Mutating a minibinder against Brevundimonas pyridoxamine 5'-phosphate oxidase

The starting design is a 65-residue minibinder that rests its N-terminal loop and its first and third helices against pyridoxamine 5'-phosphate oxidase from Brevundimonas.

Target sequence: MSSTSRTTPIHGGAVAAILKLLDSQKLMTLAVNRADGRPQAATLGYLNDGLNLYFVTGRDSEKLKNLTADPRVGVAVRGVGEEGEAVGVSIDGRAEEVTDGDEVKRVNDLIIKRAPEVSPWAPGGDAVAVVKVVPEEIEAVAVIDGRSRAQTFSIGDADDLVKGLSYEPSAVARLF

Starting binder sequence: SSEYFRMSDKMLSEMLKAAKESKSKEEAKRILFEIARKHLKDPEDFELFRRRFDIFYEILVEVAH

Co-folded model of the target and the binder:
């Protein structure tokens, strides 16, 4: 019986704190469901665009086969933050291959800018897929005065909150 | 920008297959260099592949599985 009393709609301060963590890290742990329900977990490179995550994988990979059959995924990102900053997020999300040509191009532009070592793999072509993870819930964790604090956020449509960050200063303490 | 090149789909497919079928990194490296010589005709592209082989191999393994 999952409690909904601890899950709150995400707000701008939380978006800013989570983005600070995601922008600063390069690796995520991805968990996908196999057909028999046994999880597959892998640590791999990602890029974020707002709260959405992108990664690449071979079209014959076990990961792509599994997420195509069951798009529910888990993601963990660990940081090495200062006191009061987010040190980790756990994401419940859905993963889908990106098939829209304009979105594939935008992701490749991000790769060139932020992870150019991935460019030789021609993401979005016949051999390597681009996959998007759309968060549905995010649990953020921070350590404050030696105490672990966690808060779970429902994400919904966060696009306006991400855009609104140009008005509000980012503050890690606003998670708690 | 000239620091990275894009592999053709055919070259990618050959490399991904080699990574899945090879028994060791040593065997994979030999086969991958053969594939690279076959497909990378520009000497600068081949030199970049050679120079950055370790990172290419890490990504290859990640992508293949």
């Amino acid at each position: 019986m999952s409690s909904t009393s601890r899950t709150t709609p995400i707000h701008g301060g939380a978006v800013a704190a989570i983005l600070k963590l995601l922008d600063s890290q390069k690796l995520m742990t991805l968990a996908v469901n196999r057909a028999d329900g046994r999880p597959q977990a892998a640590t791999l490179g990602y890029l974020n665009d707002g709260l959405n995550l992108y990664f690449v994988t071979g079209r014959d990979s076990e990961k792509l086969k599994n997420l195509t059959a069951d798009p529910r995924v888990g993601v963990a990102v660990r940081g090495v933050g200062e006191e009061g900053e987010a040190v980790g997020v756990s994401i419940d999300g859905r993963a889908e291959e990106v098939t829209d040509g304009d979105e594939v191009k935008r992701v490749n532009d991000l790769i060139i800018k932020r992870a150019p070592e991935v460019s030789p793999w021609a993401p979005g072509g016949d051999a390597v897929a681009v996959v998007k993870v759309v968060p549905e819930e995010i649990e953020a964790v921070a350590v404050i005065d030696g105490r672990s604090r966690a808060q779970t956020f429902s994400i919904g449509d966060a696009d306006d909150l991400v855009k609104g960050l140009s008005y509000e200063p980012s503050a890690v303490a606003r998670l708690f | 920008s000239s620091e990275y090149f894009r592999m053709s789909d055919k070259m990618l497919s050959e490399m991904l297959k080699a990574a899945k079928e090879s028994k060791s990194k040593e065997e994979a490296k030999r086969i991958l260099f053969e594939i690279a010589r076959k497909h990378l005709k520009d000497p600068e592209d081949f030199e970049l592949f050679r120079r950055r082989f370790d990172i290419f191999y890490e990504i290859l393994v990640e992508v293949a599985h």

All structures and binding changes here are computed, not measured.

The binder's N-terminal loop follows target residues 116–122, with a backbone hydrogen bond from Met7 to target Pro120. Binder Met7, Leu12, Ile59 and Leu60 gather around target Trp121. At the binder's C-terminus, Glu62 lies against target Leu44, and Val63 against target Thr57 and Val128. Below, residues belong to the binder unless assigned to the target, and each mutant is built from and compared with the best design so far.

1. The first mutant is Leu16→Val. Predicted verdict: a loss. Leu16, in helix 1, grazes target Ala127 and Val128, whereas valine reaches only the latter. Although Leu12 gains contact with target Val128, the shorter, β-branched valine may suit this helical site less well. Leucine stays.

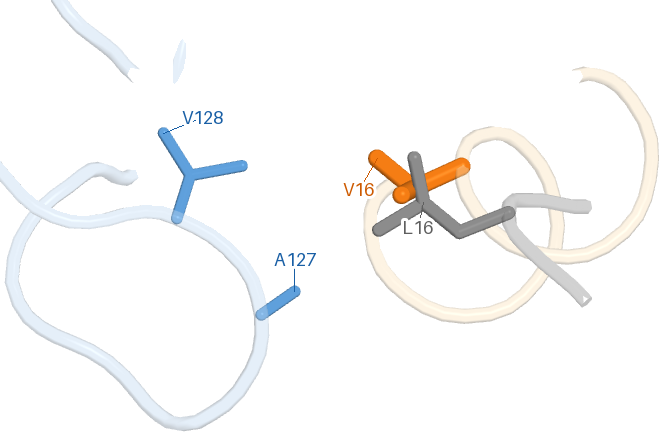
Leu16→Val beside target Ala127 and Val128, with the old side chain gray, the new one orange and target residues blue. Throughout, dashed lines are the polar contacts of just the one model drawn; some don't hold up in repeat predictions, and the text doesn't count them.

2. The Ser24→Thr/Phe56→Leu mutant looks like a wash in the model. Loop position 24 makes no lasting target contact with either side chain. In helix 3, position 56 trades a light touch on target Glu117 and Trp121 for one on target Pro120 and Trp121. Neither mutation is kept.

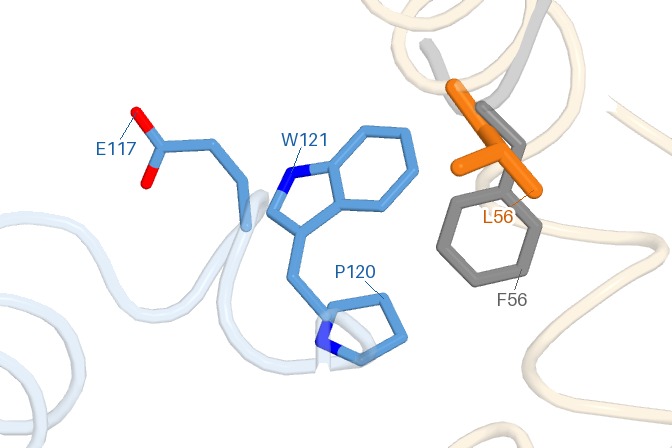
Phe56→Leu with target Glu117, Pro120 and Trp121.

3. The interface after Arg6→Val is predicted to be about as stable as before. Arginine rests on target Ala122, while valine only skims target residues 120–122, and Leu12 gains contact with target Val128. The long, charged side chain seems dispensable, but the starting design stands.

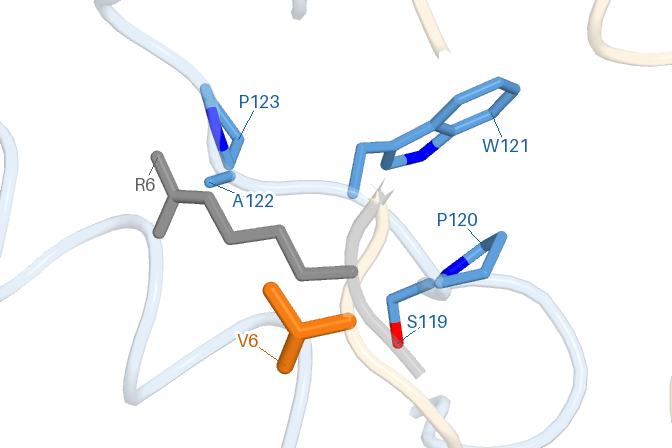
Arg6→Val along target residues Ser119 to Pro123.

4. Calculations indicate that Glu62→Met/Ala64→Leu disfavors complex formation. Glu62 lies against target Leu44 and hydrogen-bonds to the backbone of target Gly45 and, through its own backbone, to target Lys63. Methionine makes only glancing contacts, as position 64 does with target Ser61 before and after. Lys20 also loses its hydrogen bond to target Asp60. New contacts with target Ser119 and Val128 apparently fail to compensate, and the pair is dropped.

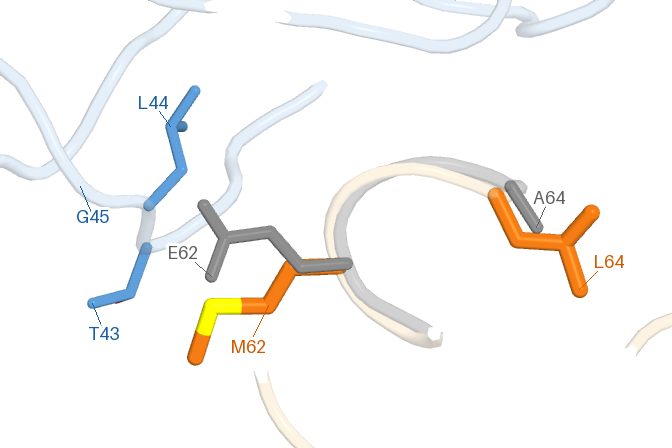
Glu62→Met/Ala64→Leu with target Thr43, Leu44 and Gly45.

5. Next comes Ile59→Ser/Glu62→Tyr. Computed verdict: a loss. Small, polar serine gives up isoleucine's packing against target Glu117 and Trp121. Tyrosine settles on target Thr43 instead of Leu44 and lacks the hydrogen bond to target Gly45. The backbone bond from Met7 to target Pro120 also disappears, though Arg52 gains a bond to target Pro116. Either mutation could be responsible, and neither is kept.

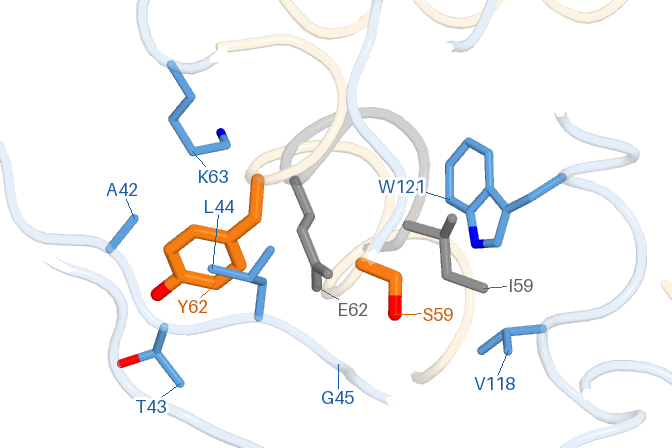
Ile59→Ser/Glu62→Tyr with target Thr43, Leu44, Lys63, Val118 and Trp121.

6. The Glu62→Ile mutant looks like an even trade in the prediction. Isoleucine cannot hydrogen-bond to target Gly45, but it preserves the packing on target Leu44 and the backbone bond to target Lys63. This suggests that packing matters more here than charge. The starting design remains the best so far.

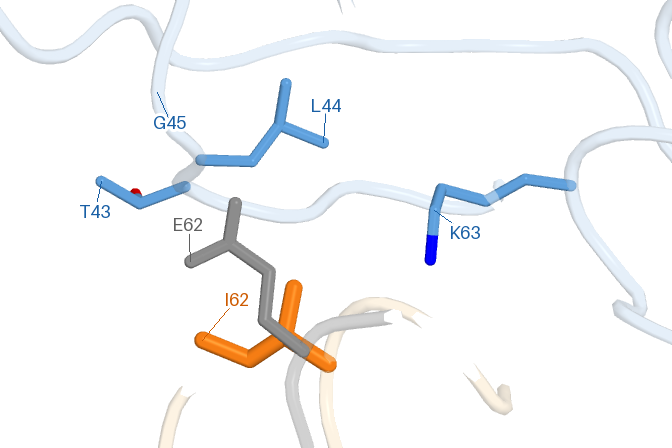
Glu62→Ile with target Thr43, Leu44, Gly45 and Lys63.

7. The modelled interface after Phe56→Leu/Val63→Met is plausibly more stable. Methionine keeps valine's contacts, extends to target Val56 and Trp121, and adds a backbone hydrogen bond to target Thr57. Leu56 has no persistent contact. Glu62 exchanges its bond to target Gly45 for a salt bridge with target Lys63, and Leu60 leaves target Trp121. Since Phe56→Leu was part of a neutral pair in mutant 2, the likelier cause is flexible methionine filling a largely nonpolar pocket. Both mutations are carried forward.

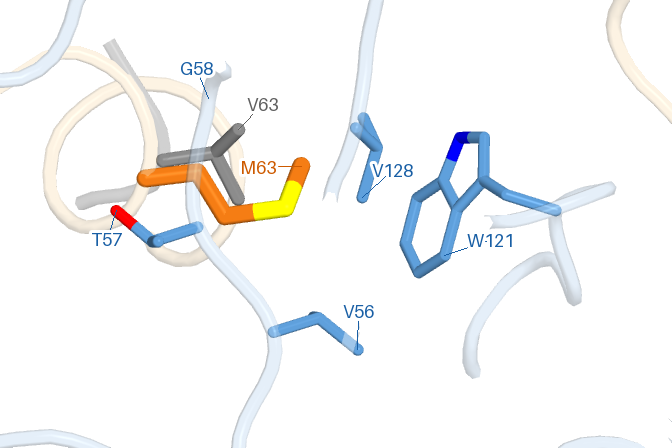
Val63→Met among target Val56, Thr57, Gly58, Trp121 and Val128.

8. By calculation, Glu62→Ser disfavors association with the target. Serine retains the backbone hydrogen bond to target Lys63 but loses the salt bridge and the packing on target Leu44. Because uncharged isoleucine was tolerated earlier, the missing packing is a reasonable explanation. Glutamate stays.

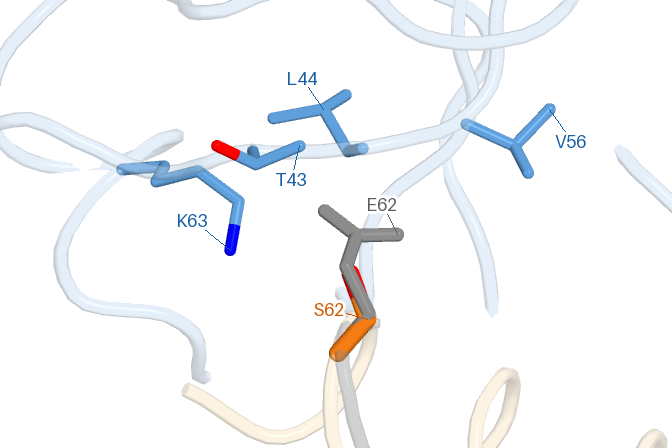
Glu62→Ser with target Thr43, Leu44, Val56 and Lys63.

9. The next mutant is Leu16→Arg/Met63→Tyr. Predicted verdict: a large loss. Beforehand, Leu16 rests on target Ala127 and Met63 occupies its pocket. Afterward, the binder cannot be placed reliably, so there are no new contacts to interpret. A charge at a nonpolar contact or a rigid ring in the pocket could each be disruptive. Both are discarded.

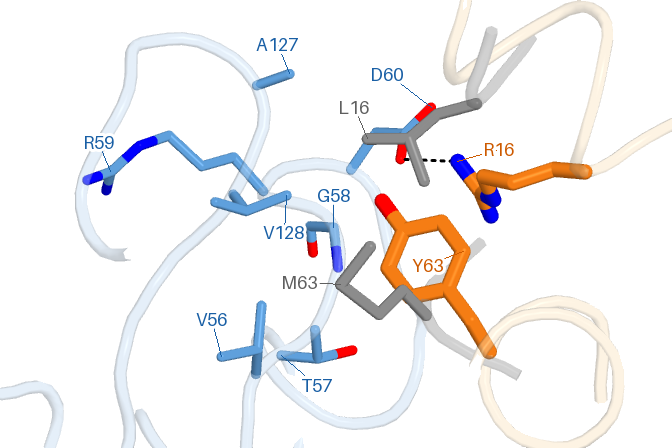
Leu16→Arg/Met63→Tyr with target Val56 to Asp60, Ala127 and Val128.

10. The Glu3→Asp/Arg52→Thr mutant looks like a step backward in the model. Position 3 loses only a faint contact with target Pro116. Arg52, in helix 3, lies against target Glu117 and hydrogen-bonds to the backbone of target Pro116 and Glu117, all of which the much shorter threonine forfeits. That is the probable cost, although neither mutation is tested alone. The pair is dropped.

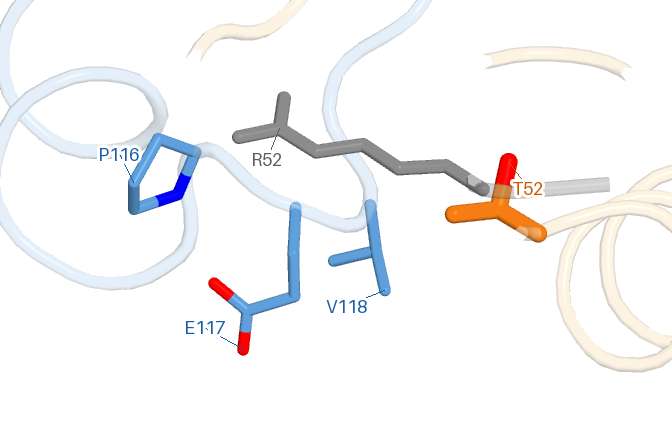
Arg52→Thr with target Pro116, Glu117 and Val118.

11. The interface after Phe5→Ser is expected to be less stable. Phenylalanine only brushes target Ser119 and Pro120, while serine gains a hydrogen bond to the backbone of target Ala122. These contacts do not explain the loss. Phenylalanine stays.

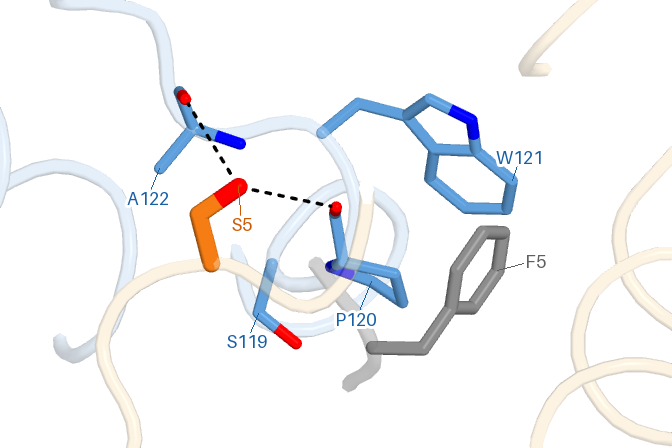
Phe5→Ser near target Ser119 to Ala122, with the old binder laid onto the new pose.

12. Calculations indicate that Leu12→Ala favors complex formation. Leucine, in helix 1, presses on target Trp121, Ala127 and Val128, which alanine scarcely reaches. Meanwhile, Leu60 regains its packing on target Trp121. A smaller residue may let the neighboring side chains settle better around the tryptophan. This becomes the best design so far.

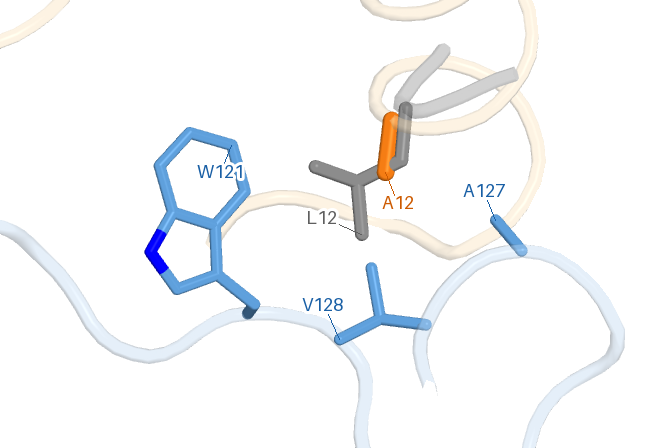
Leu12→Ala with target Trp121, Ala127 and Val128.

13. Now consider Tyr4→Met/Leu60→Trp. Computed verdict: a large loss. Tyr4 spans target Ile112, Pro116 and Pro120, but methionine holds only the first, giving up the favorable pairing of an aromatic ring with prolines. Trp60, perhaps too bulky, loses leucine's contact with target Trp121. The two effects cannot be separated, and neither mutation is kept.

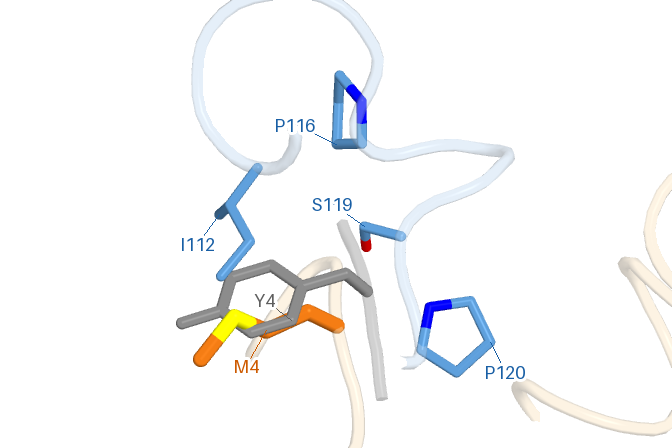
Tyr4→Met with target Ile112, Pro116, Ser119 and Pro120.

14. The Phe5→Tyr/Met63→Phe mutant looks like a setback in the prediction. Position 5 shifts from target Ser119 to Pro120. Phe63 keeps methionine's contacts and adds target Val118, but Ile59 loses that same partner. The ring may therefore displace a neighbor, a cost that Glu62's restored bond to target Gly45 need not offset. Tyr5 may also contribute, and both mutations are dropped.

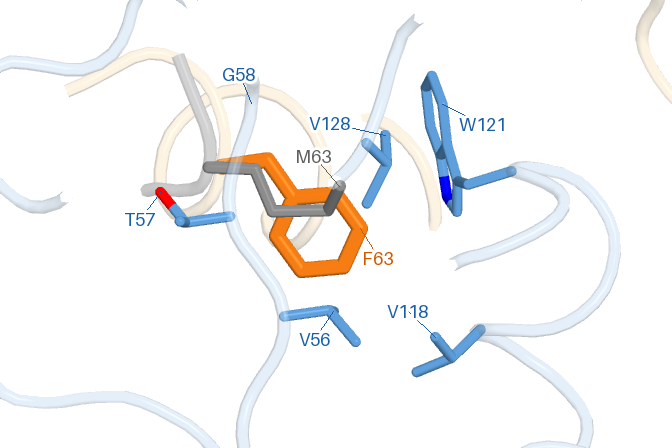
Met63→Phe among target Val56, Thr57, Val118, Trp121 and Val128.

15. The interface after Ala12→Tyr/Arg52→Thr is predicted to be far less stable. Tyrosine hydrogen-bonds to the backbone of target Trp121 and lies against target Ala127 and Val128, while Leu48 gains target Pro120. However, Tyr4 loses target Pro116, Leu16 loses target Ala127, and Met7 loses its backbone bond to target Pro120, as though the ring wedges the surfaces apart. Thr52 also gives up packing on target Glu117, so the cost may be shared. Neither is kept.

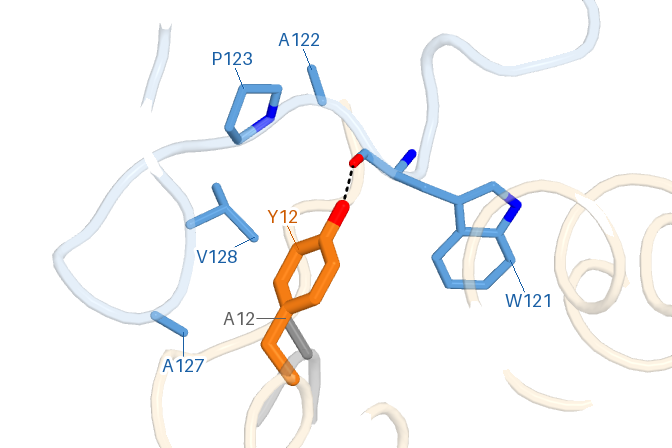
Ala12→Tyr with target Trp121 to Pro123, Ala127 and Val128.

16. By calculation, Glu3→Leu/Ser13→Lys favors association with the target. Position 3 goes from grazing target Pro116 to having no lasting contact. In helix 1, Ser13 hardly reaches target Ala127, whereas lysine lies along target Asp126 and Ala127. Its length and positive charge plausibly suit this acidic loop, although no salt bridge appears and removing Glu3 may also help. Both mutations are kept.

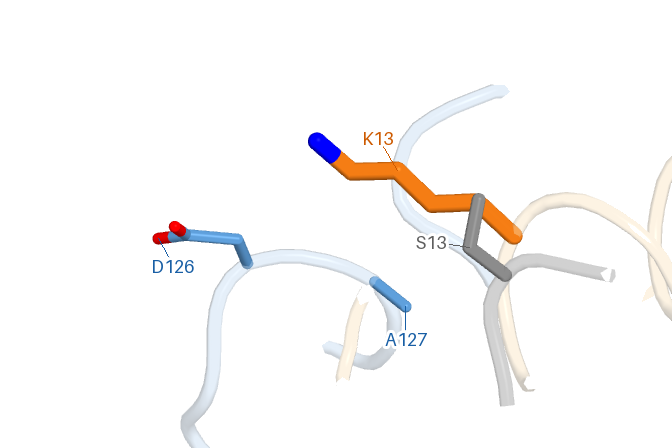
Ser13→Lys with target Asp126 and Ala127.

The best design overall is mutant 16, which carries Glu3→Leu/Leu12→Ala/Ser13→Lys/Phe56→Leu/Val63→Met. It is predicted to bind far better than the start, and its interface is modelled with confidence.

Final binder sequence: SSLYFRMSDKMAKEMLKAAKESKSKEEAKRILFEIARKHLKDPEDFELFRRRFDILYEILVEMAH

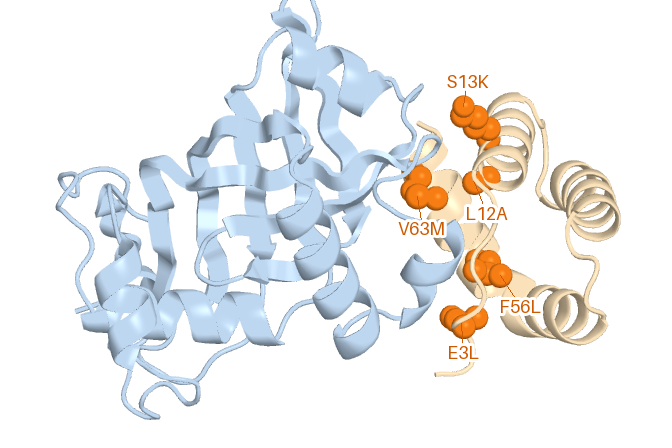
The final complex, with the target pale blue, the binder pale orange and side chains that differ from the start as orange spheres.

For this target, the predictions favor a nonpolar collar around target Trp121, supplied by binder Met7, Met15, Leu56, Ile59, Leu60 and Met63. Position 63 appears best served by a long, flexible side chain reaching toward target Val56 and Val128, and position 62 by one that packs against target Leu44, as glutamate and isoleucine do. Along helix 1, they favor a small residue at 12, leucine at 16 and probably lysine at 13. Near target residues 112–120, they favor keeping Tyr4, Phe5, Arg52 and the backbone hydrogen bond of Met7.

The predictions disfavor serine at 5 or 62 and valine at 16. Less certainly, since the evidence comes from paired mutations, they disfavor aromatic rings at 12, 60 or 63, arginine at 16, and short polar residues at 52 or 59. An added contact appears to be worth little when it costs the neighboring residues theirs.